Student: What is the target, and where does the binder sit?

Tutor: It is a bacterial DUF86 domain-containing protein. A 75-residue minibinder lays its first and third helices across a mostly helical surface, hydrophobic in places and polar in others. All structures and binding effects here come from computation rather than measurement.

Student: Here is the target sequence: MDNEVVLNKLESLRRCLNRIQSKTPESYELLANDYDLQDIIVLNLERAIQTCVDIALHIISTQEINVPDTMSKAFFALTNAGLLNQETAERMAKAVGFRNTAVHAYQELDWQIIYSIITLRLDDFKAFAKQMYDLMEQQQPDKP

And the starting binder: QDLEEAAKEIFKQALDIVQENIGNNPDTAIAALQEVIQLLKEFKKQTEDEDMKDFIELLIDLLEDLKEQLKEKAQ

Structure prediction before any mutation:
Amino acid sequence: MDNEVVLNKLESLRRCLNRIQSKTPESYELLANDYDLQDIIVLNLERAIQTCVDIALHIISTQEINVPDTMSKAFFALTNAGLLNQETAERMAKAVGFRNTAVHAYQELDWQIIYSIITLRLDDFKAFAKQMYDLMEQQQPDKP
Amino acid sequence: QDLEEAAKEIFKQALDIVQENIGNNPDTAIAALQEVIQLLKEFKKQTEDEDMKDFIELLIDLLEDLKEQLKEKAQ
Repeated sequence: MDNEVVLNKLESLRRCLNRIQSKTPESYELLANDYDLQDIIVLNLERAIQTCVDIALHIISTQEINVPDTMSKAFFALTNAGLLNQETAERMAKAVGFRNTAVHAYQELDWQIIYSIITLRLDDFKAFAKQMYDLMEQQQPDKP
Repeated sequence: QDLEEAAKEIFKQALDIVQENIGNNPDTAIAALQEVIQLLKEFKKQTEDEDMKDFIELLIDLLEDLKEQLKEKAQ
């Protein structure tokens, strides 16, 4: 079922977020001085962002919503269809902008910015995941 | 590219000013955050790249969250 694909992606997202939370250190300075921790956090943050995009694109495809011309517009396409609230779509688009601008193309990563994101904005990913999970439960057929 | 580095730099300067002033001069830290937020809004106007606009808006959101935390602690 189409819902199983989304639910598997939601589980992957949950694992990424849990990994980031478990490895987030007490201070920016600890992150800035630990290359292994940096690698773990960046990998899982990039995966979390891409997984959210993949979920949005999958739902767009399966519900025959018009395909957007950018990744960040995928979230607004969900909002326009009544499937994702506007504030969450805006925050997800900003996360994509961060990844495409500040992480893409092998640029030197700014660990103060990354630390701010993982300490202040992980709830944006959780809010997206919750809304997508609730959507999948609403669309499950009744089981006997 | 040059806009990305400028936005990163003033964001980091804002964090440094907050760290230096949070214990003794919280109003100074809040004022510095407000000034950097305004500069970031002007930087956003300098580009038509939607990913860059979204990145700058993320930086603004982060500073707004920090400013709100400082106001709550000052109460």

The binder's Asp65, in helix 3, forms a salt bridge with the target's Arg121. Does D65K weaken or strengthen the predicted grip?

Tutor: It weakens it in the prediction. Lys65 touches the target's Leu120 but brings a positive charge near Arg121, probably replacing attraction with repulsion. Asp65 stays.

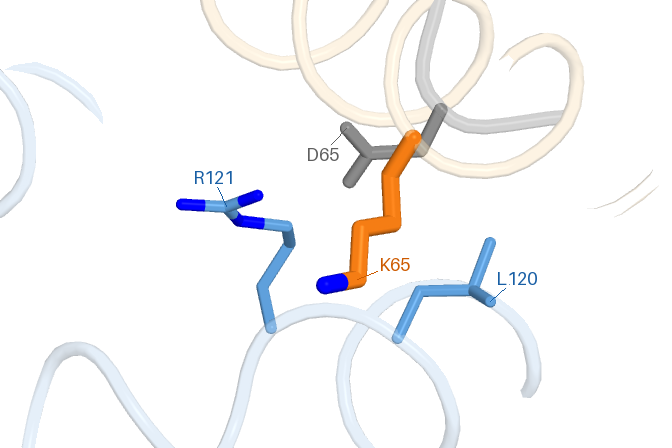
D65K beside the target's Leu120 and Arg121, with the old side chain gray, the new one orange and target residues blue. Here and below, any dashes link polar atoms that lie close in one sampled model; the description keeps to bonds found in a majority of the models.

Student: The binder's Lys12, in helix 1, touches the target's Gln112 and forms a salt bridge with Asp110. Does K12D retain, exceed or fall short of the starting design's predicted binding?

Tutor: The prediction exceeds it, making this mutant the best design so far. Asp12 still touches Gln112, and the binder's Phe11 now does too. Yet a salt bridge has given way to neighbouring negative charges, so the contacts don't readily explain the gain.

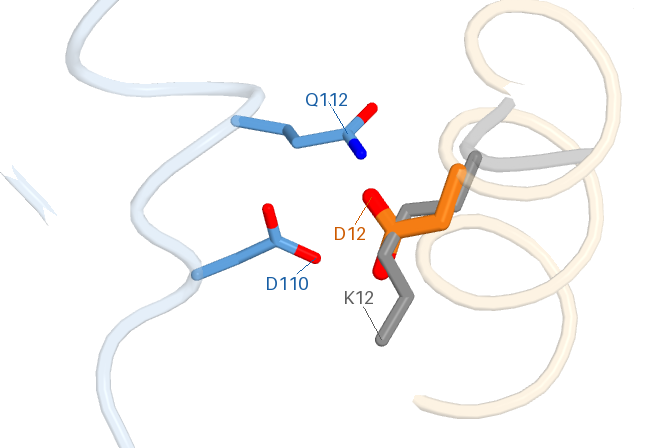
K12D with the target's Asp110 and Gln112.

Student: In helix 3, the binder's Asp61 pairs with the target's Lys94 and has a backbone hydrogen bond with Arg121. Does D61E sacrifice binding strength?

Tutor: Yes, predicted strength falls, so Asp61 stays. Glu61 keeps those interactions and adds a salt bridge to Arg121, which leaves the loss unexplained.

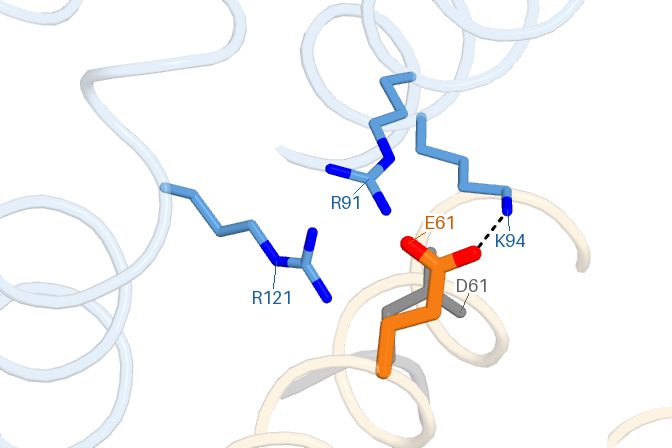
D61E with the target's Arg91, Lys94 and Arg121.

Student: The binder's Phe11, in helix 1, rests against the target's Gln112 and Ile113. Is binding increased, decreased or unchanged by F11R?

Tutor: Greatly decreased in the prediction, with no reliable bound arrangement. A charged side chain probably suits hydrophobic Ile113 poorly. Phe11 remains.

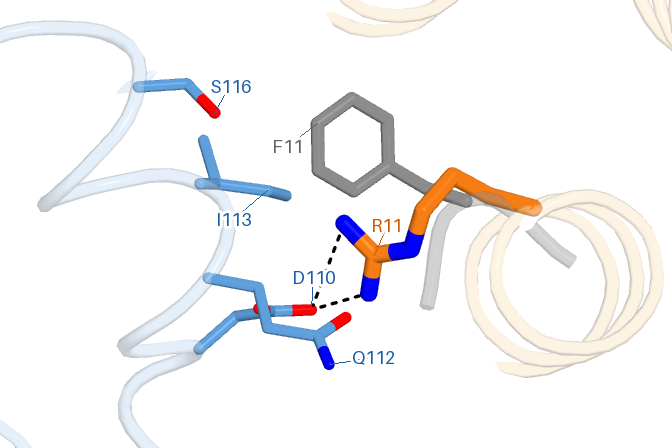
F11R with the target's Asp110, Gln112, Ile113 and Ser116.

Student: The binder's Glu57, in helix 3, lies against the target's Lys94. Does E57I make a weaker binder?

Tutor: Yes, a much weaker one is predicted, and Glu57 stays. Ile57 still touches Lys94, while the binder's Asp51 loses contact with the target's Gly97. Removing a negative charge beside the lysine may be the cost.

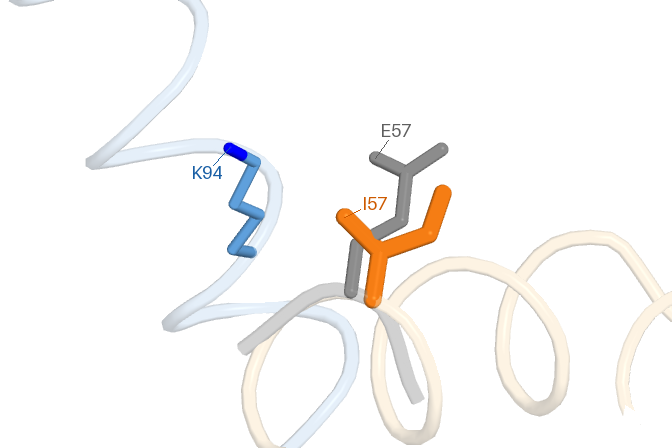
E57I with the target's Lys94.

Student: Next door, the binder's Leu58 nestles against the target's Phe98 and Ile117. With L58I, would it hold on more firmly?

Tutor: No, far less firmly in the model, so Leu58 stays. Ile58 keeps both partners and reaches Lys94, which gains a salt bridge to the binder's Glu57. However, the binder's Asp54 and Asp61 lose close packing with Ala93 and Lys94, respectively. Isoleucine branches nearer the backbone, which may disturb how the helix sits.

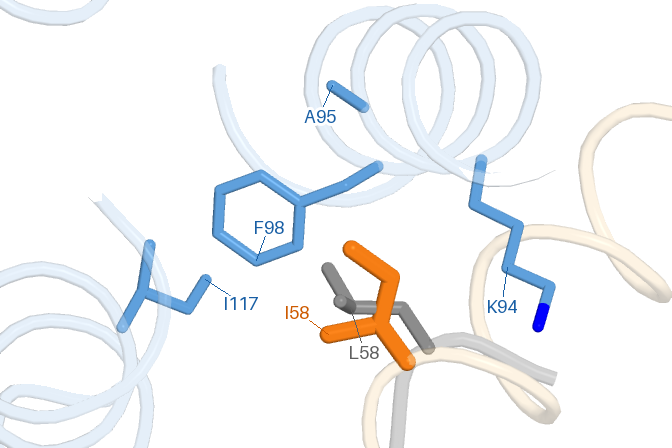
L58I with the target's Lys94, Ala95, Phe98 and Ile117.

Student: A helical turn along, the binder's Leu62 meets the target's Ser116, Ile117 and Leu120. Does L62G weaken or strengthen the grip?

Tutor: It sharply weakens the predicted grip, and the binder cannot be placed with confidence. Glycine probably leaves that hydrophobic patch uncovered and loosens the helix. Leu62 is kept.

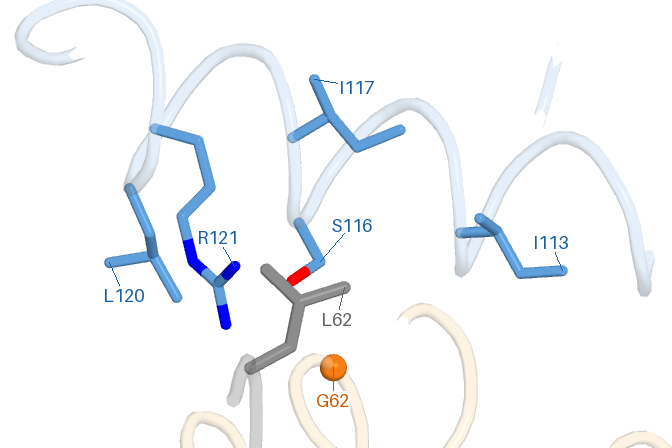
L62G with the target's Ile113, Ser116, Ile117, Leu120 and Arg121.

Student: The binder's Asp51, in helix 3, touches the target's Gly97, hydrogen-bonds to Asn100 and has a backbone hydrogen bond with Thr101. How does D51F compare with the best design so far?

Tutor: Its predicted binding falls far short, so Asp51 stays. Phe51 merely touches Asn100, and the binder's Met52 and Phe55 lose the target's Thr101 and Ala102, respectively. The ring cannot replace those hydrogen bonds and probably crowds this spot.

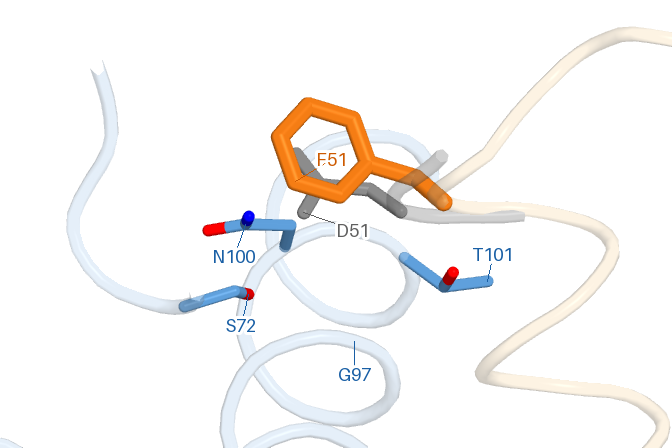
D51F with the target's Ser72, Gly97, Asn100 and Thr101.

Student: Back to the binder's Glu57, against the target's Lys94. Does E57D sacrifice strength?

Tutor: No, predicted strength is preserved, though without a gain Glu57 stays. Asp57 still touches Lys94. Given the isoleucine result, charge seems to matter more here than length.

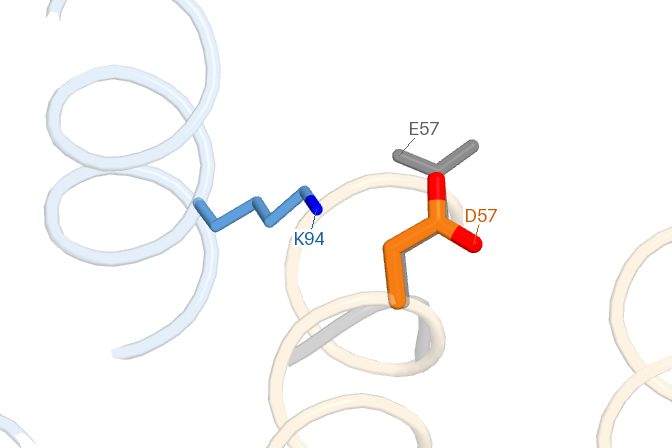
E57D with the target's Lys94.

Student: The binder's Asp12 touches the target's Gln112 and sits near Asp110. How would you classify the effect of D12Y?

Tutor: Predicted binding is greatly decreased, so Asp12 remains. Tyr12 touches both residues and hydrogen-bonds to Asp110, but the binder's Phe11 loses Gln112. Since aspartate also outperforms lysine, a small side chain may fit best here.

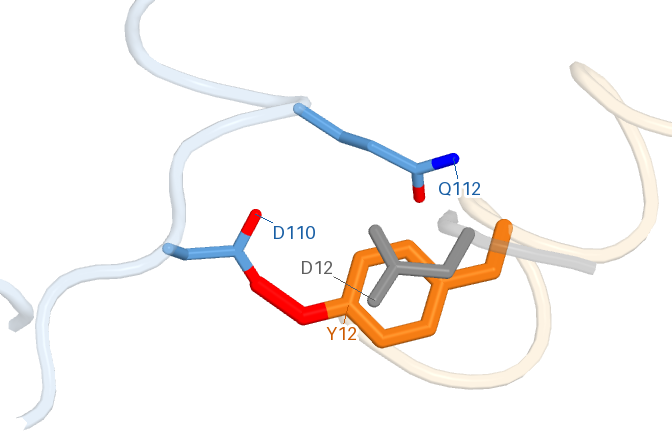
D12Y with the target's Asp110 and Gln112.

Student: The binder's Leu15, in helix 1, touches the target's Gln112. Does L15F make a weaker binder?

Tutor: Not weaker; it is predicted to be stronger and becomes the best design so far, joining K12D. Phe15 keeps Gln112 and reaches the target's Tyr28 and Tyr115, while the binder's Asp65 gains contact with Leu120. The larger ring probably covers aromatic surface that leucine cannot reach.

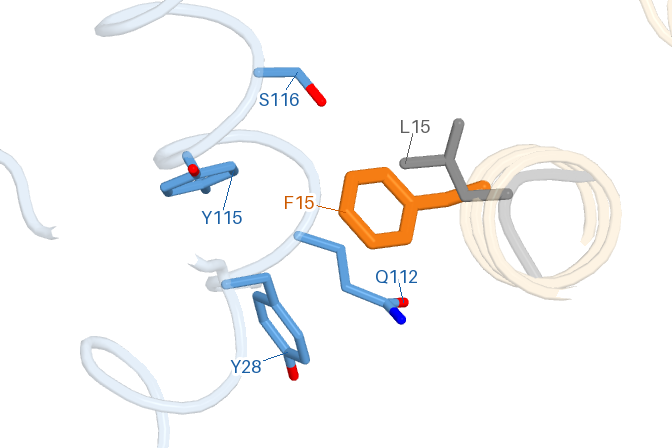
L15F with the target's Tyr28, Gln112, Tyr115 and Ser116.

Student: With Phe15 in place, the binder's Glu57 still lies against the target's Lys94. Would E57D now give a firmer hold?

Tutor: No, the modelled hold is about as firm as before. Asp57 again keeps the contact and the charge, which apparently suffices. Glu57 stays.

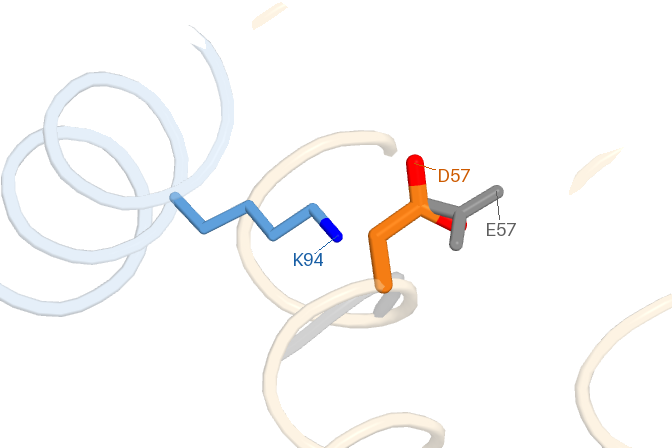
E57D with the target's Lys94.

Student: The binder's Gln19, in helix 1, has no lasting contact with the target. Does Q19R weaken or strengthen the grip?

Tutor: It weakens the predicted grip, so Gln19 stays. Arg19 hydrogen-bonds to the target's Gln112, but the binder's Asp12 loses Gln112 and Phe15 loses both tyrosines. The new bond seems to cost more valuable packing.

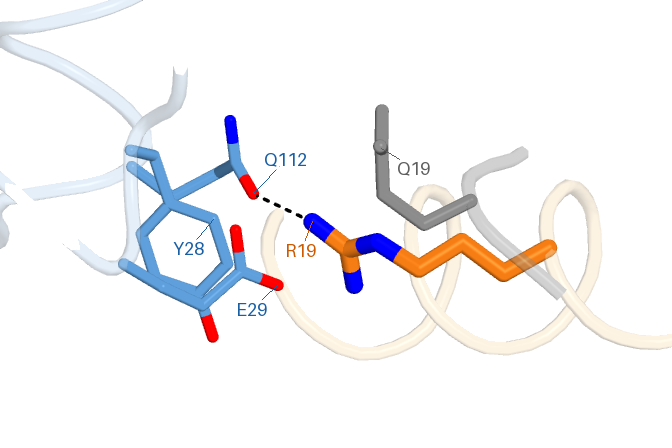
Q19R with the target's Tyr28, Glu29 and Gln112.

Student: The binder's Asp16, also in helix 1, hydrogen-bonds to the target's Gln112. Does D16N retain, exceed or fall short of the best design so far?

Tutor: It retains the predicted binding. Asn16 also makes that bond, suggesting that the charge is dispensable. Asp16 is kept.

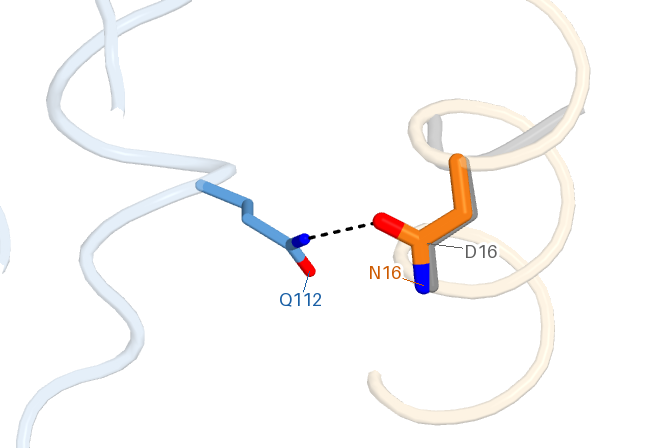
D16N with the target's Gln112.

Student: The binder's Asp54, in helix 3, touches the target's Ala93 and Lys94. Does D54E sacrifice strength?

Tutor: No, computed strength is preserved, and Asp54 stays. Glu54 keeps both contacts, so the extra length seems tolerated. Elsewhere, the binder's Glu50 gains the target's Lys73, while Asp51 loses Gly97.

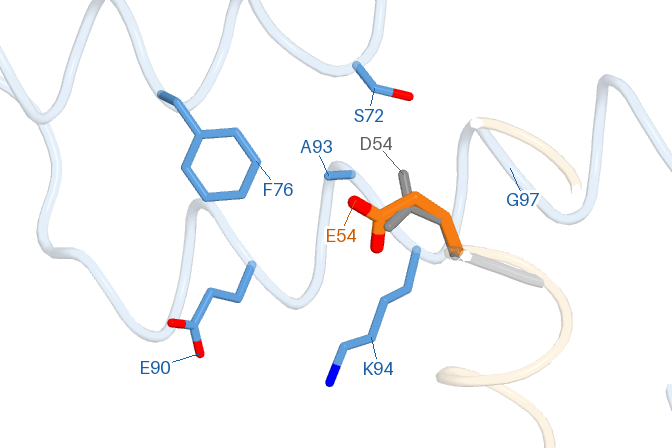
D54E with the target's Ser72, Phe76, Glu90, Ala93, Lys94 and Gly97.

Student: The binder's Phe11 now touches only the target's Ile113. Is binding increased, decreased or unchanged by F11H?

Tutor: Decreased in the prediction, so Phe11 stays. His11 touches Gln112 and Ile113 and hydrogen-bonds to Ser116. Taken with arginine's larger loss, this suggests that the position prefers a hydrophobic side chain.

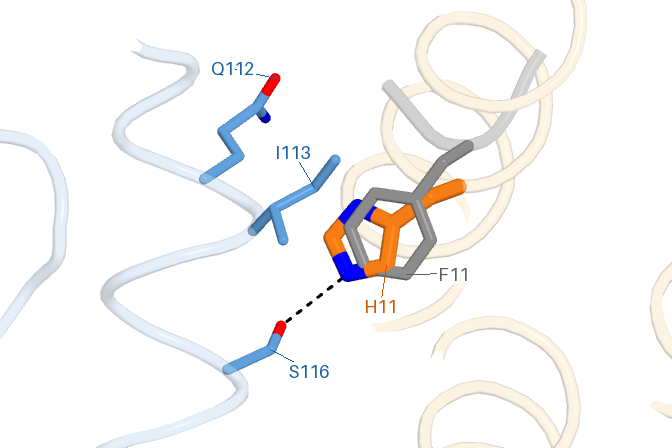
F11H with the target's Gln112, Ile113 and Ser116.

Student: The binder's Glu4, early in helix 1, touches the target's Thr101. Does E4D make a weaker binder?

Tutor: Not weaker, just equivalent in the prediction. Asp4 trades that contact for a hydrogen bond to the target's Gln107, apparently an even exchange. Glu4 remains.

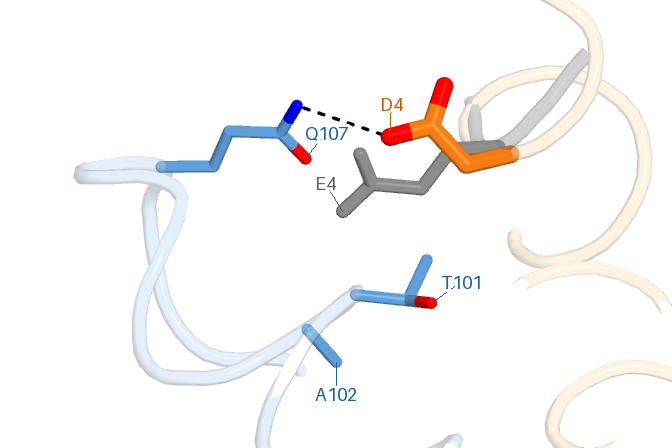
E4D with the target's Thr101, Ala102 and Gln107.

Student: Which design is best overall?

Tutor: The one carrying K12D and L15F. It is predicted to bind far better than the start, with a confidently modelled interface.

Its sequence is: QDLEEAAKEIFDQAFDIVQENIGNNPDTAIAALQEVIQLLKEFKKQTEDEDMKDFIELLIDLLEDLKEQLKEKAQ

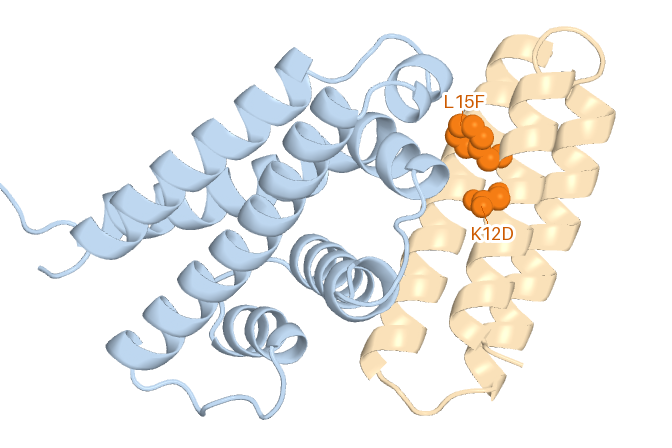
The final complex, with the target pale blue, the binder pale orange and side chains that differ from the start as orange spheres.

Student: So what does this target want from a binder?

Tutor: The predictions favor leucines at binder positions 58 and 62, covering the target's Phe98, Ile117 and Leu120. They favor phenylalanine at 11, against Ile113, and at 15, against Tyr28 and Tyr115. The binder's Phe55 and Leu59 also meet the hydrophobic surface, though neither is varied here.

Around this core, they favor aspartate at binder position 51 for hydrogen bonding, at 12 perhaps for its size, and at 61 and 65 facing the target's Lys94 and Arg121. Either acidic residue serves at 4, 54 and 57, and asparagine serves at 16.

They disfavor polar replacements at 11, bulky rings at 12 and 51, isoleucine at 57 or 58, glutamate at 61, glycine at 62, and the positive charges tried at 19 and 65. An added hydrogen bond or salt bridge does not by itself improve predicted binding; how the surrounding side chains fit appears to matter more.